User: The target is DNA primase from Arthrospira: MKISPEFAARLARLKSQEKIRVLVFLQVPPSNHQRSPRLSPEQRKAEMVATQKAAESSLNQIKPILSQYNGKLLAPSPSLLGTIPVEITVAGVYVLSQSNAVKSIIEDQDIN

The starting nanobody, numbered sequentially, is: EVQLVESGGGLVQAGGSLRLSCVASGINRDLLVMAWYRQPPGNERDWVATIFDDSTYYADSVKGRFTVSRDNAKNTLYLQMNSLEPEDTATYYCWDKINDIWGQGTLVTVSS

Here is the predicted structure of the unmutated complex.
């Protein structure tokens, strides 16, 4: 499930046009080197950059969804961990969760 | 072109049951997320239940008494309402949460 049960329950009671801030974990190919605790600092940085570049490809795949559902990128590019913060409608969150370019979606931190 | 039509409302005594139906029509319809809302007389519409894939979510006031389900072959959403109370009196609306399309509503009156 790309959305946690707790977040899904919250989405279920919100109206479709309500705006919500989320952190999108983009699909990236797995890397064998990222799972090794013995990587050098240089190797670790190189794998993070490769992850970021692969995430940019996945970001391009979701841009039509962002356009359709009043989505706004809250950062210019994905993080080194393959995440991108987004503000979008509740309807857009559901549609993002169906995209093969999205690994998971979490609610961004609460703001009073 | 795309329409949601509710039916099954009526007058029922407290403690009774009703089953509401919502039939969806239209070309290229995707029923990814559907919901029931209700509008008590003189009040705003209140969330009742949501169905997303096979998962269901309920307002606390109806949990354990109401069950939402759907039949994808018939493009129909159901709301089974048991142990009805006078406070459940409202016009009940079916809602396509992705496309922001509402039905016309069906009136449920629960007498004491």
């Amino acid at each position: 499930m790309k959305i946690s049960p707790e977040f899904a329950a919250r989405l279920a009671r919100l109206k479709s046009q309500e705006k919500i801030r989320v952190l999108v974990f983009l699909q990236v190919p797995p890397s064998n080197h990222q799972r090794s605790p013995r990587l050098s600092p240089e190797q670790r940085k190189a794998e993070m950059v490769a992850t970021q570049k692969a995430a940019e490809s996945s970001l391009n795949q979701i841009k039509p969804i962002l356009s359709q559902y009043n989505g706004k990128l809250l950062a210019p590019s994905p993080s080194l961990l393959g995440t991108i913060p987004v503000e979008i409608t509740v309807a857009g969150v559901y549609v993002l969760s169906q995209s093969n370019a999205v690994k998971s979606i979490i609610e961004d931190q609460d703001i009073n | 072109e795309v329409q949601l039509v509710e039916s099954g409302g009526g007058l029922v005594q407290a403690g009774g049951s009703l089953r509401l139906s919502c039939v969806a029509s239209g070309i290229n319809r995707d029923l990814l997320v559907m919901a029931w809302y209700r509008q008590p007389p003189g009040n705003e519409r209140d969330w009742v239940a949501t169905i997303f894939d096979d998962s269901t979510y309920y307002a606390d006031s109806v949990k354990g008494r109401f069950t939402v389900s759907r039949d994808n072959a018939k493009n129909t959403l159901y709301l089974q309402m048991n142990s009805l109370e006078p406070e459940d009196t409202a016009t009940y609306y079916c809602w396509d949460k992705i496309n922001d399309i509402w039905g016309q509503g069906t009136l449920v009156t629960v007498s004491s």

Advisor: All structures and binding effects here are predicted by computation rather than measured in a laboratory.

User: The first round makes Lys97Leu and Ile98Gly in the binder's CDR3. Lys97 hydrogen-bonds to the target backbone at Leu11, Ala12 and Leu14. Both residues touch target Tyr94, and Ile98 also meets Val95. What happens?

Advisor: The pair is predicted to weaken binding greatly, and no reliable pose emerges. Leucine cannot replace lysine's hydrogen bonds and glycine has no side chain to pack, so either could be responsible.

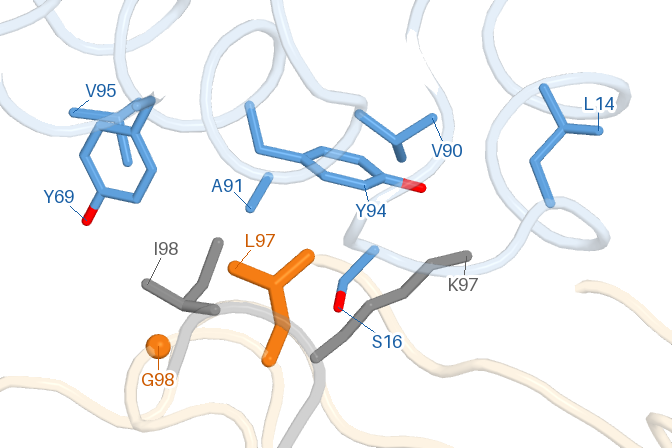
Lys97Leu and Ile98Gly are overlaid on the earlier pose, with old side chains gray, new ones orange, and target residues, including Leu14 and Tyr94, blue. Throughout, dashed lines are the polar contacts of just the one model drawn; some don't hold up in repeat predictions, and the text doesn't count them.

User: What about Lys97Val with Leu32Trp? Leu32, in CDR1, rests against target Gln98.

Advisor: Binding is predicted to weaken sharply, again without a dependable pose. Losing lysine's amino group is the common thread, though bulky tryptophan may contribute.

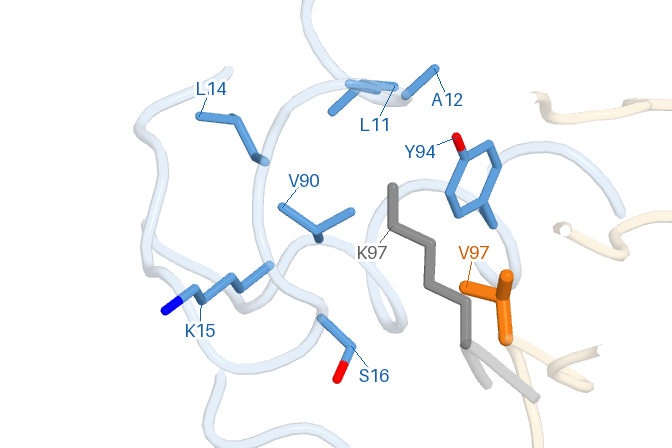
Lys97Val is shown with target Leu11, Ala12 and Leu14.

User: And Leu32Tyr with Phe52Leu? Phe52, in CDR2, lies against target Tyr94.

Advisor: These mutations are predicted to weaken binding. Tyr32 keeps touching target Gln98 and adds a hydrogen bond to Ser97, while Leu52 still meets Tyr94. Leucine may cover that ring less well than phenylalanine.

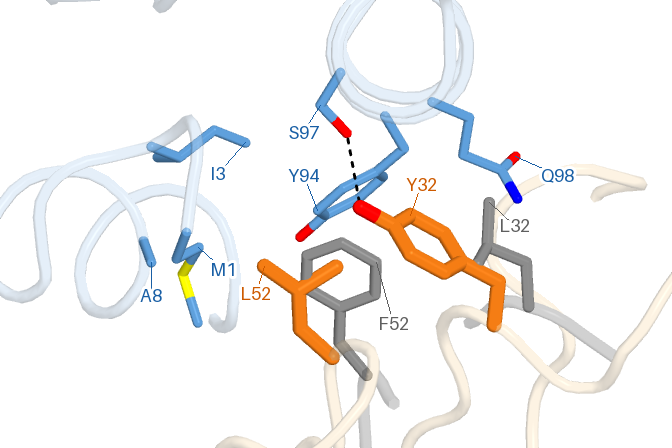
Leu32Tyr and Phe52Leu appear with target Tyr94, Ser97 and Gln98.

User: Next come Lys97Glu and Asp100Arg. Asp100, also in CDR3, only grazes target Ser16 and Gln17.

Advisor: The two charge reversals are predicted to weaken binding severely, leaving no trustworthy pose. Backbone carbonyl oxygens that welcome lysine would probably repel glutamate.

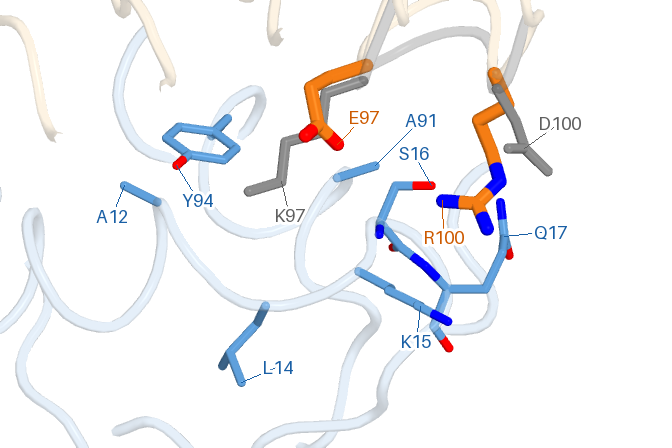
Lys97Glu and Asp100Arg are overlaid on the earlier pose beside target Leu14, Ser16 and Gln17.

User: How about Phe52Leu with Tyr57Leu? Tyr57, in CDR2, covers target Ala8, Ala9 and Ala12.

Advisor: Much weaker binding is predicted, and the binder's placement is uncertain. Small alanines offer a shallow helical surface that plausibly suits a broad ring, although two rings disappear together here.

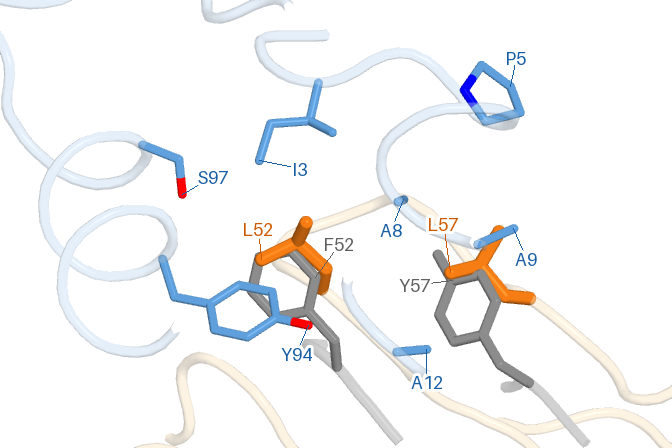
Tyr57Leu and Phe52Leu are shown with target Ala8, Ala9, Ala12 and Tyr94.

User: Asp30Pro in CDR1 and Asp53Glu in CDR2 replace residues with no stable target contact. What follows?

Advisor: This pair is predicted to strengthen binding and replaces the starting design as the incumbent. Glu53 hydrogen-bonds to target Gln98, and binder Ile98 gains contact with Ala91. Pro30 stays off the target but may stiffen its loop, so the new bond need not explain the gain.

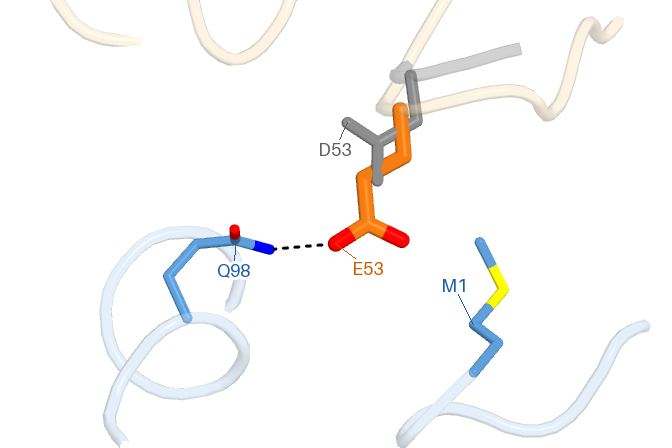
Asp53Glu appears with target Met1 and Gln98.

User: What of Tyr57Val and Ile98Leu? Tyr57 covers the alanines, and Ile98 now nestles among target Tyr69, Ala91, Tyr94 and Val95.

Advisor: Predicted binding weakens. Val57 loses target Ala8, and Leu98 loses both tyrosines, suggesting that shape matters as well as hydrophobicity.

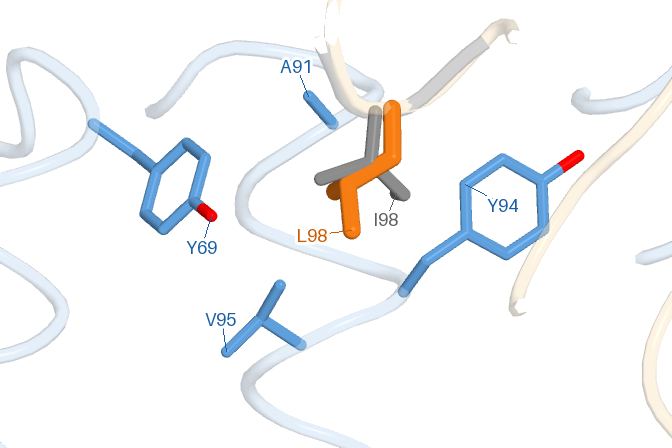
Ile98Leu is shown with target Tyr69, Ala91, Tyr94 and Val95.

User: Suppose Ile98Val, in that same patch, accompanies Glu53Leu, at the residue bonded to target Gln98?

Advisor: Together they are predicted to weaken binding greatly. Leu53 only brushes Gln98, and Val98 keeps just target Tyr69 and Val95, although binder Asp100 gains a hydrogen bond to Gln17. A greasy leucine may be poorly suited beside the polar Gln98.

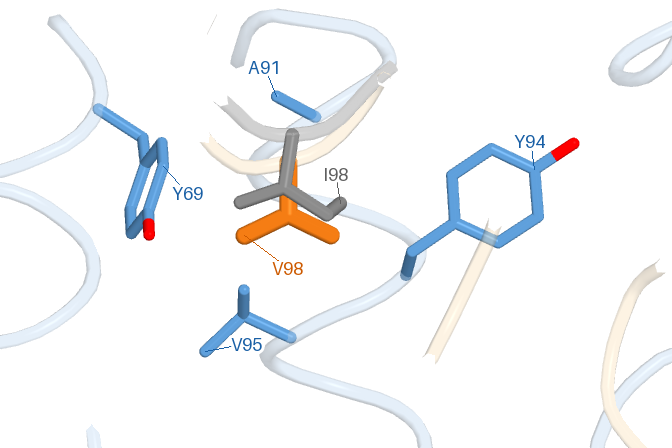
Ile98Val appears among target Tyr69, Ala91, Tyr94 and Val95.

User: This round makes Leu31Pro in CDR1 and Asn99Arg in CDR3. Neither old residue touches the target consistently.

Advisor: Binding is predicted to strengthen, and both mutations join the incumbent. Neither new residue makes a lasting contact, so the contacts do not explain the improvement.

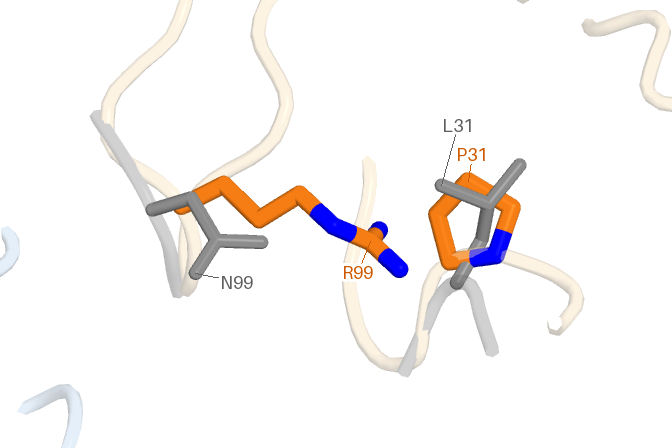
Leu31Pro and Asn99Arg are shown with no target residue near enough to draw.

User: And Thr50Met with Phe52Tyr in CDR2? Thr50 touches target Ala12 and hydrogen-bonds to its backbone, while Phe52 meets Tyr94.

Advisor: They are predicted to weaken binding drastically, with no convincing pose. Methionine lacks threonine's hydroxyl and needs more room, while tyrosine's added hydroxyl might crowd the interface.

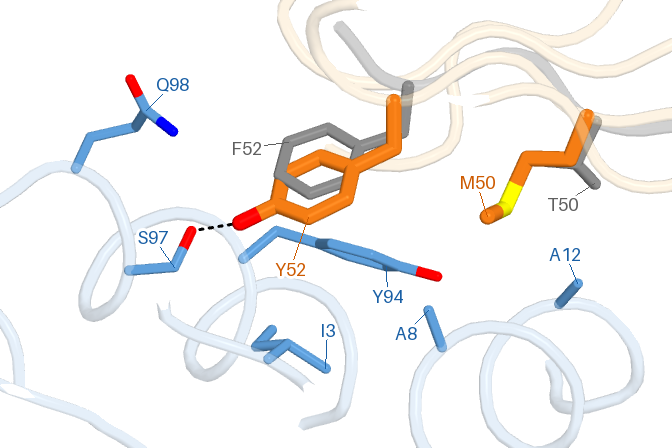
Thr50Met and Phe52Tyr appear with target Ala12 and Tyr94.

User: What about Tyr57Phe, over the alanines, with Trp95Thr? Trp95, in CDR3, leans on target Lys15 and Ser16.

Advisor: The combination is predicted to strengthen binding and becomes the incumbent. Phe57 retains all three alanines, so the hydroxyl seems dispensable. Thr95 has no steady contact, and binder Leu32 and Lys97 lose some packing, but Asp100 gains a hydrogen bond to target Ser16. Removing tryptophan's bulk may let CDR3 settle differently.

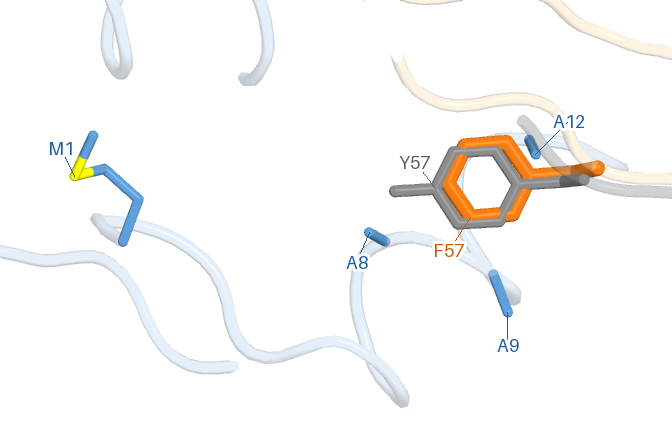
Tyr57Phe is shown with target Ala8, Ala9 and Ala12.

User: How do Phe52Leu and Phe57Leu fare on this incumbent, replacing the rings on target Tyr94 and the alanines?

Advisor: Predicted binding weakens greatly. Leu52 shifts to target Gln98, and Leu57 to Met1 and Ala8. Despite new contacts elsewhere, binder Trp47 and Thr50 lose their hydrogen bonds to target Ala12, suggesting that the rings help position the whole binding face.

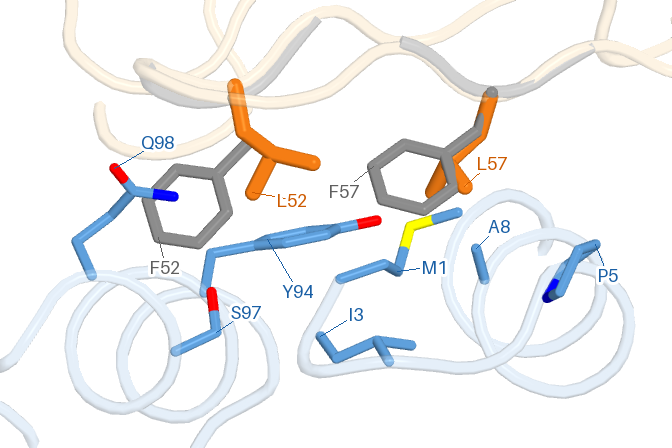
Phe52Leu and Phe57Leu appear near target Met1, Ala8, Tyr94 and Gln98, with the old binder overlaid on the new pose.

User: Next are Leu32Tyr and Asp100Ile. Leu32 touches target Tyr94 and Gln98, while Asp100 bonds to Ser16 and rests on Gln17.

Advisor: The pair is predicted to weaken binding. Tyr32 keeps only Gln98. Ile100 touches target Ser16, Gln17 and Ala91, while binder Ile98 loses Ala91. The backbone of binder Lys97 now bonds to Ser16, perhaps a poor exchange for aspartate's bond.

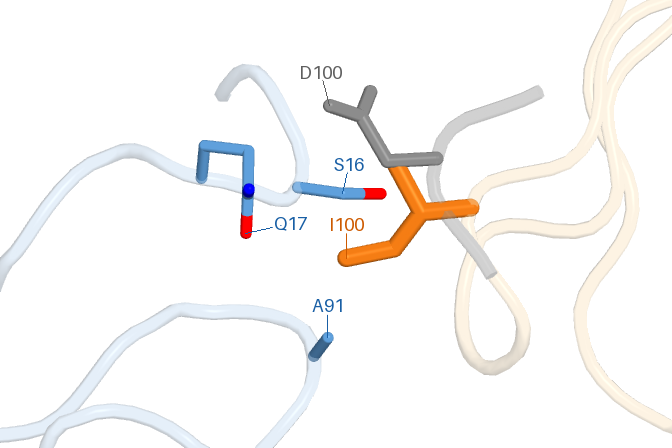
Asp100Ile is shown with target Ser16, Gln17 and Ala91.

User: What if Phe57Tyr restores tyrosine over the alanines, and Lys97Pro replaces the lysine bonded to the target backbone?

Advisor: A large weakening of binding is predicted. Tyr57 keeps the alanines, but Pro97 makes only a backbone hydrogen bond to target Ser16, and binder Thr50 and Asp100 lose theirs. Target Arg13 gains a salt bridge to binder Asp60 but also nears the like charge of Lys63. Proline is the likelier culprit, since earlier incumbents carry Tyr57.

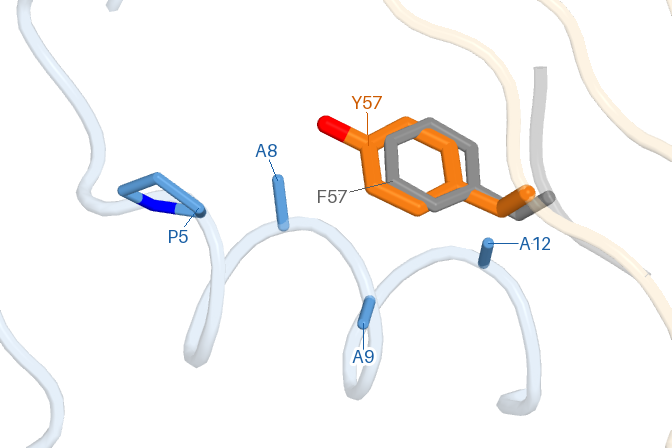
Phe57Tyr appears with target Pro5, Ala8, Ala9 and Ala12.

User: And Ile98Phe with Asp100Phe? Ile98 occupies the patch around target Val95, and Asp100 meets Ser16 and Gln17.

Advisor: These are predicted to weaken binding severely, and no pose is reliable. Two large rings may overcrowd the site, and neither can supply aspartate's hydrogen bond.

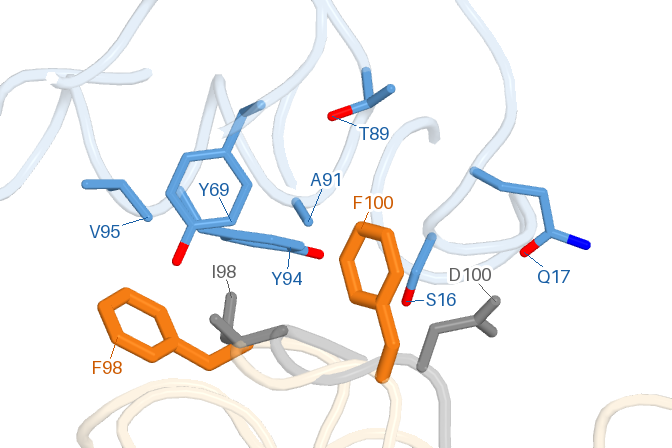
Ile98Phe and Asp100Phe are shown with target Ser16, Gln17, Tyr69 and Val95.

User: How about Glu53Gln and Lys97Arg? Glu53 bonds to target Gln98, and Lys97 to the backbone of Leu11, Ala12 and Leu14.

Advisor: Binding is predicted to weaken. All those bonds persist, and Arg97 adds bonds to target Ser16 while binder Asp100 loses its own. The larger arginine may compete with Asp100, but the contacts give no clear explanation.

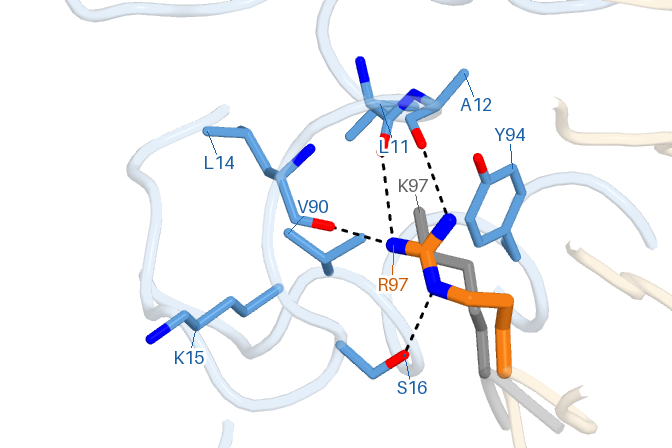
Lys97Arg appears with target Leu11, Ala12, Leu14 and Ser16.

User: What about Glu53Ser and Ile98Val, changing the partners of target Gln98 and the Val95 patch?

Advisor: Predicted binding is essentially unchanged, and the incumbent stays. Ser53 makes no stable contact, and Val98 keeps only target Tyr69 and Val95. The Gln98 bond therefore seems dispensable, and leucine looks the likelier problem in the earlier Glu53Leu and Ile98Val round, though the background differs.

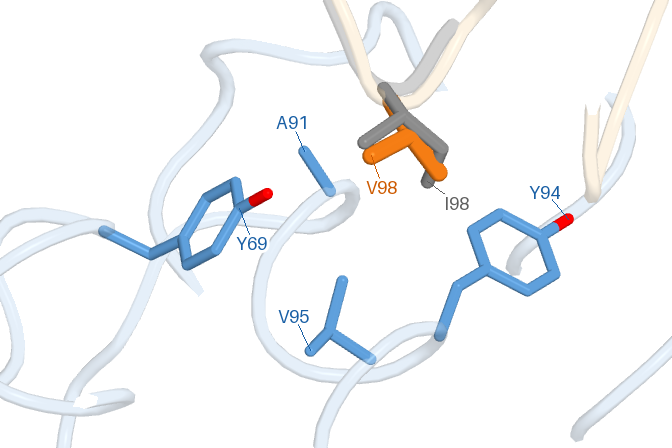
Ile98Val is shown beside target Tyr69, Ala91, Tyr94 and Val95.

User: Which design is best overall?

Advisor: The incumbent carrying Asp30Pro, Leu31Pro, Asp53Glu, Tyr57Phe, Trp95Thr and Asn99Arg is predicted to bind far more strongly than the start, with a confidently modelled interface: EVQLVESGGGLVQAGGSLRLSCVASGINRPPLVMAWYRQPPGNERDWVATIFEDSTFYADSVKGRFTVSRDNAKNTLYLQMNSLEPEDTATYYCTDKIRDIWGQGTLVTVSS

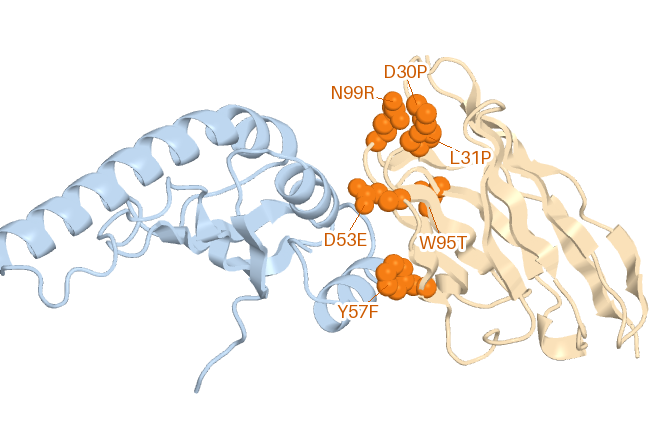
The final complex shows the target in pale blue, the binder in pale orange and the mutated side chains as orange spheres.

User: What does this target want from a binder?

Advisor: The predictions favor lysine at binder position 97, donating hydrogen bonds to the target backbone at Leu11, Ala12 and Leu14, where a helix ends. Framework Trp47 and CDR2 Thr50 also bond to target Ala12.

Around these bonds, they favor well-fitted hydrophobic side chains: a ring at binder position 57 over the target's alanines, Leu32, Val33 and Phe52 against target Tyr94, and isoleucine, or perhaps valine, at 98 beside target Tyr69 and Val95. Polar residues appear to suit the remaining contacts, with Asp100 at target Ser16 and glutamate or serine at binder position 53. The binder's Pro30, Pro31, Thr95 and Arg99 accompany gains without steady contacts.

Because the mutations come in pairs, individual effects remain inferences. Still, the predictions argue against replacing Lys97, trading the CDR2 rings for aliphatic side chains, putting leucine at 53, or adding bulk at 32, 50, 98 and 100.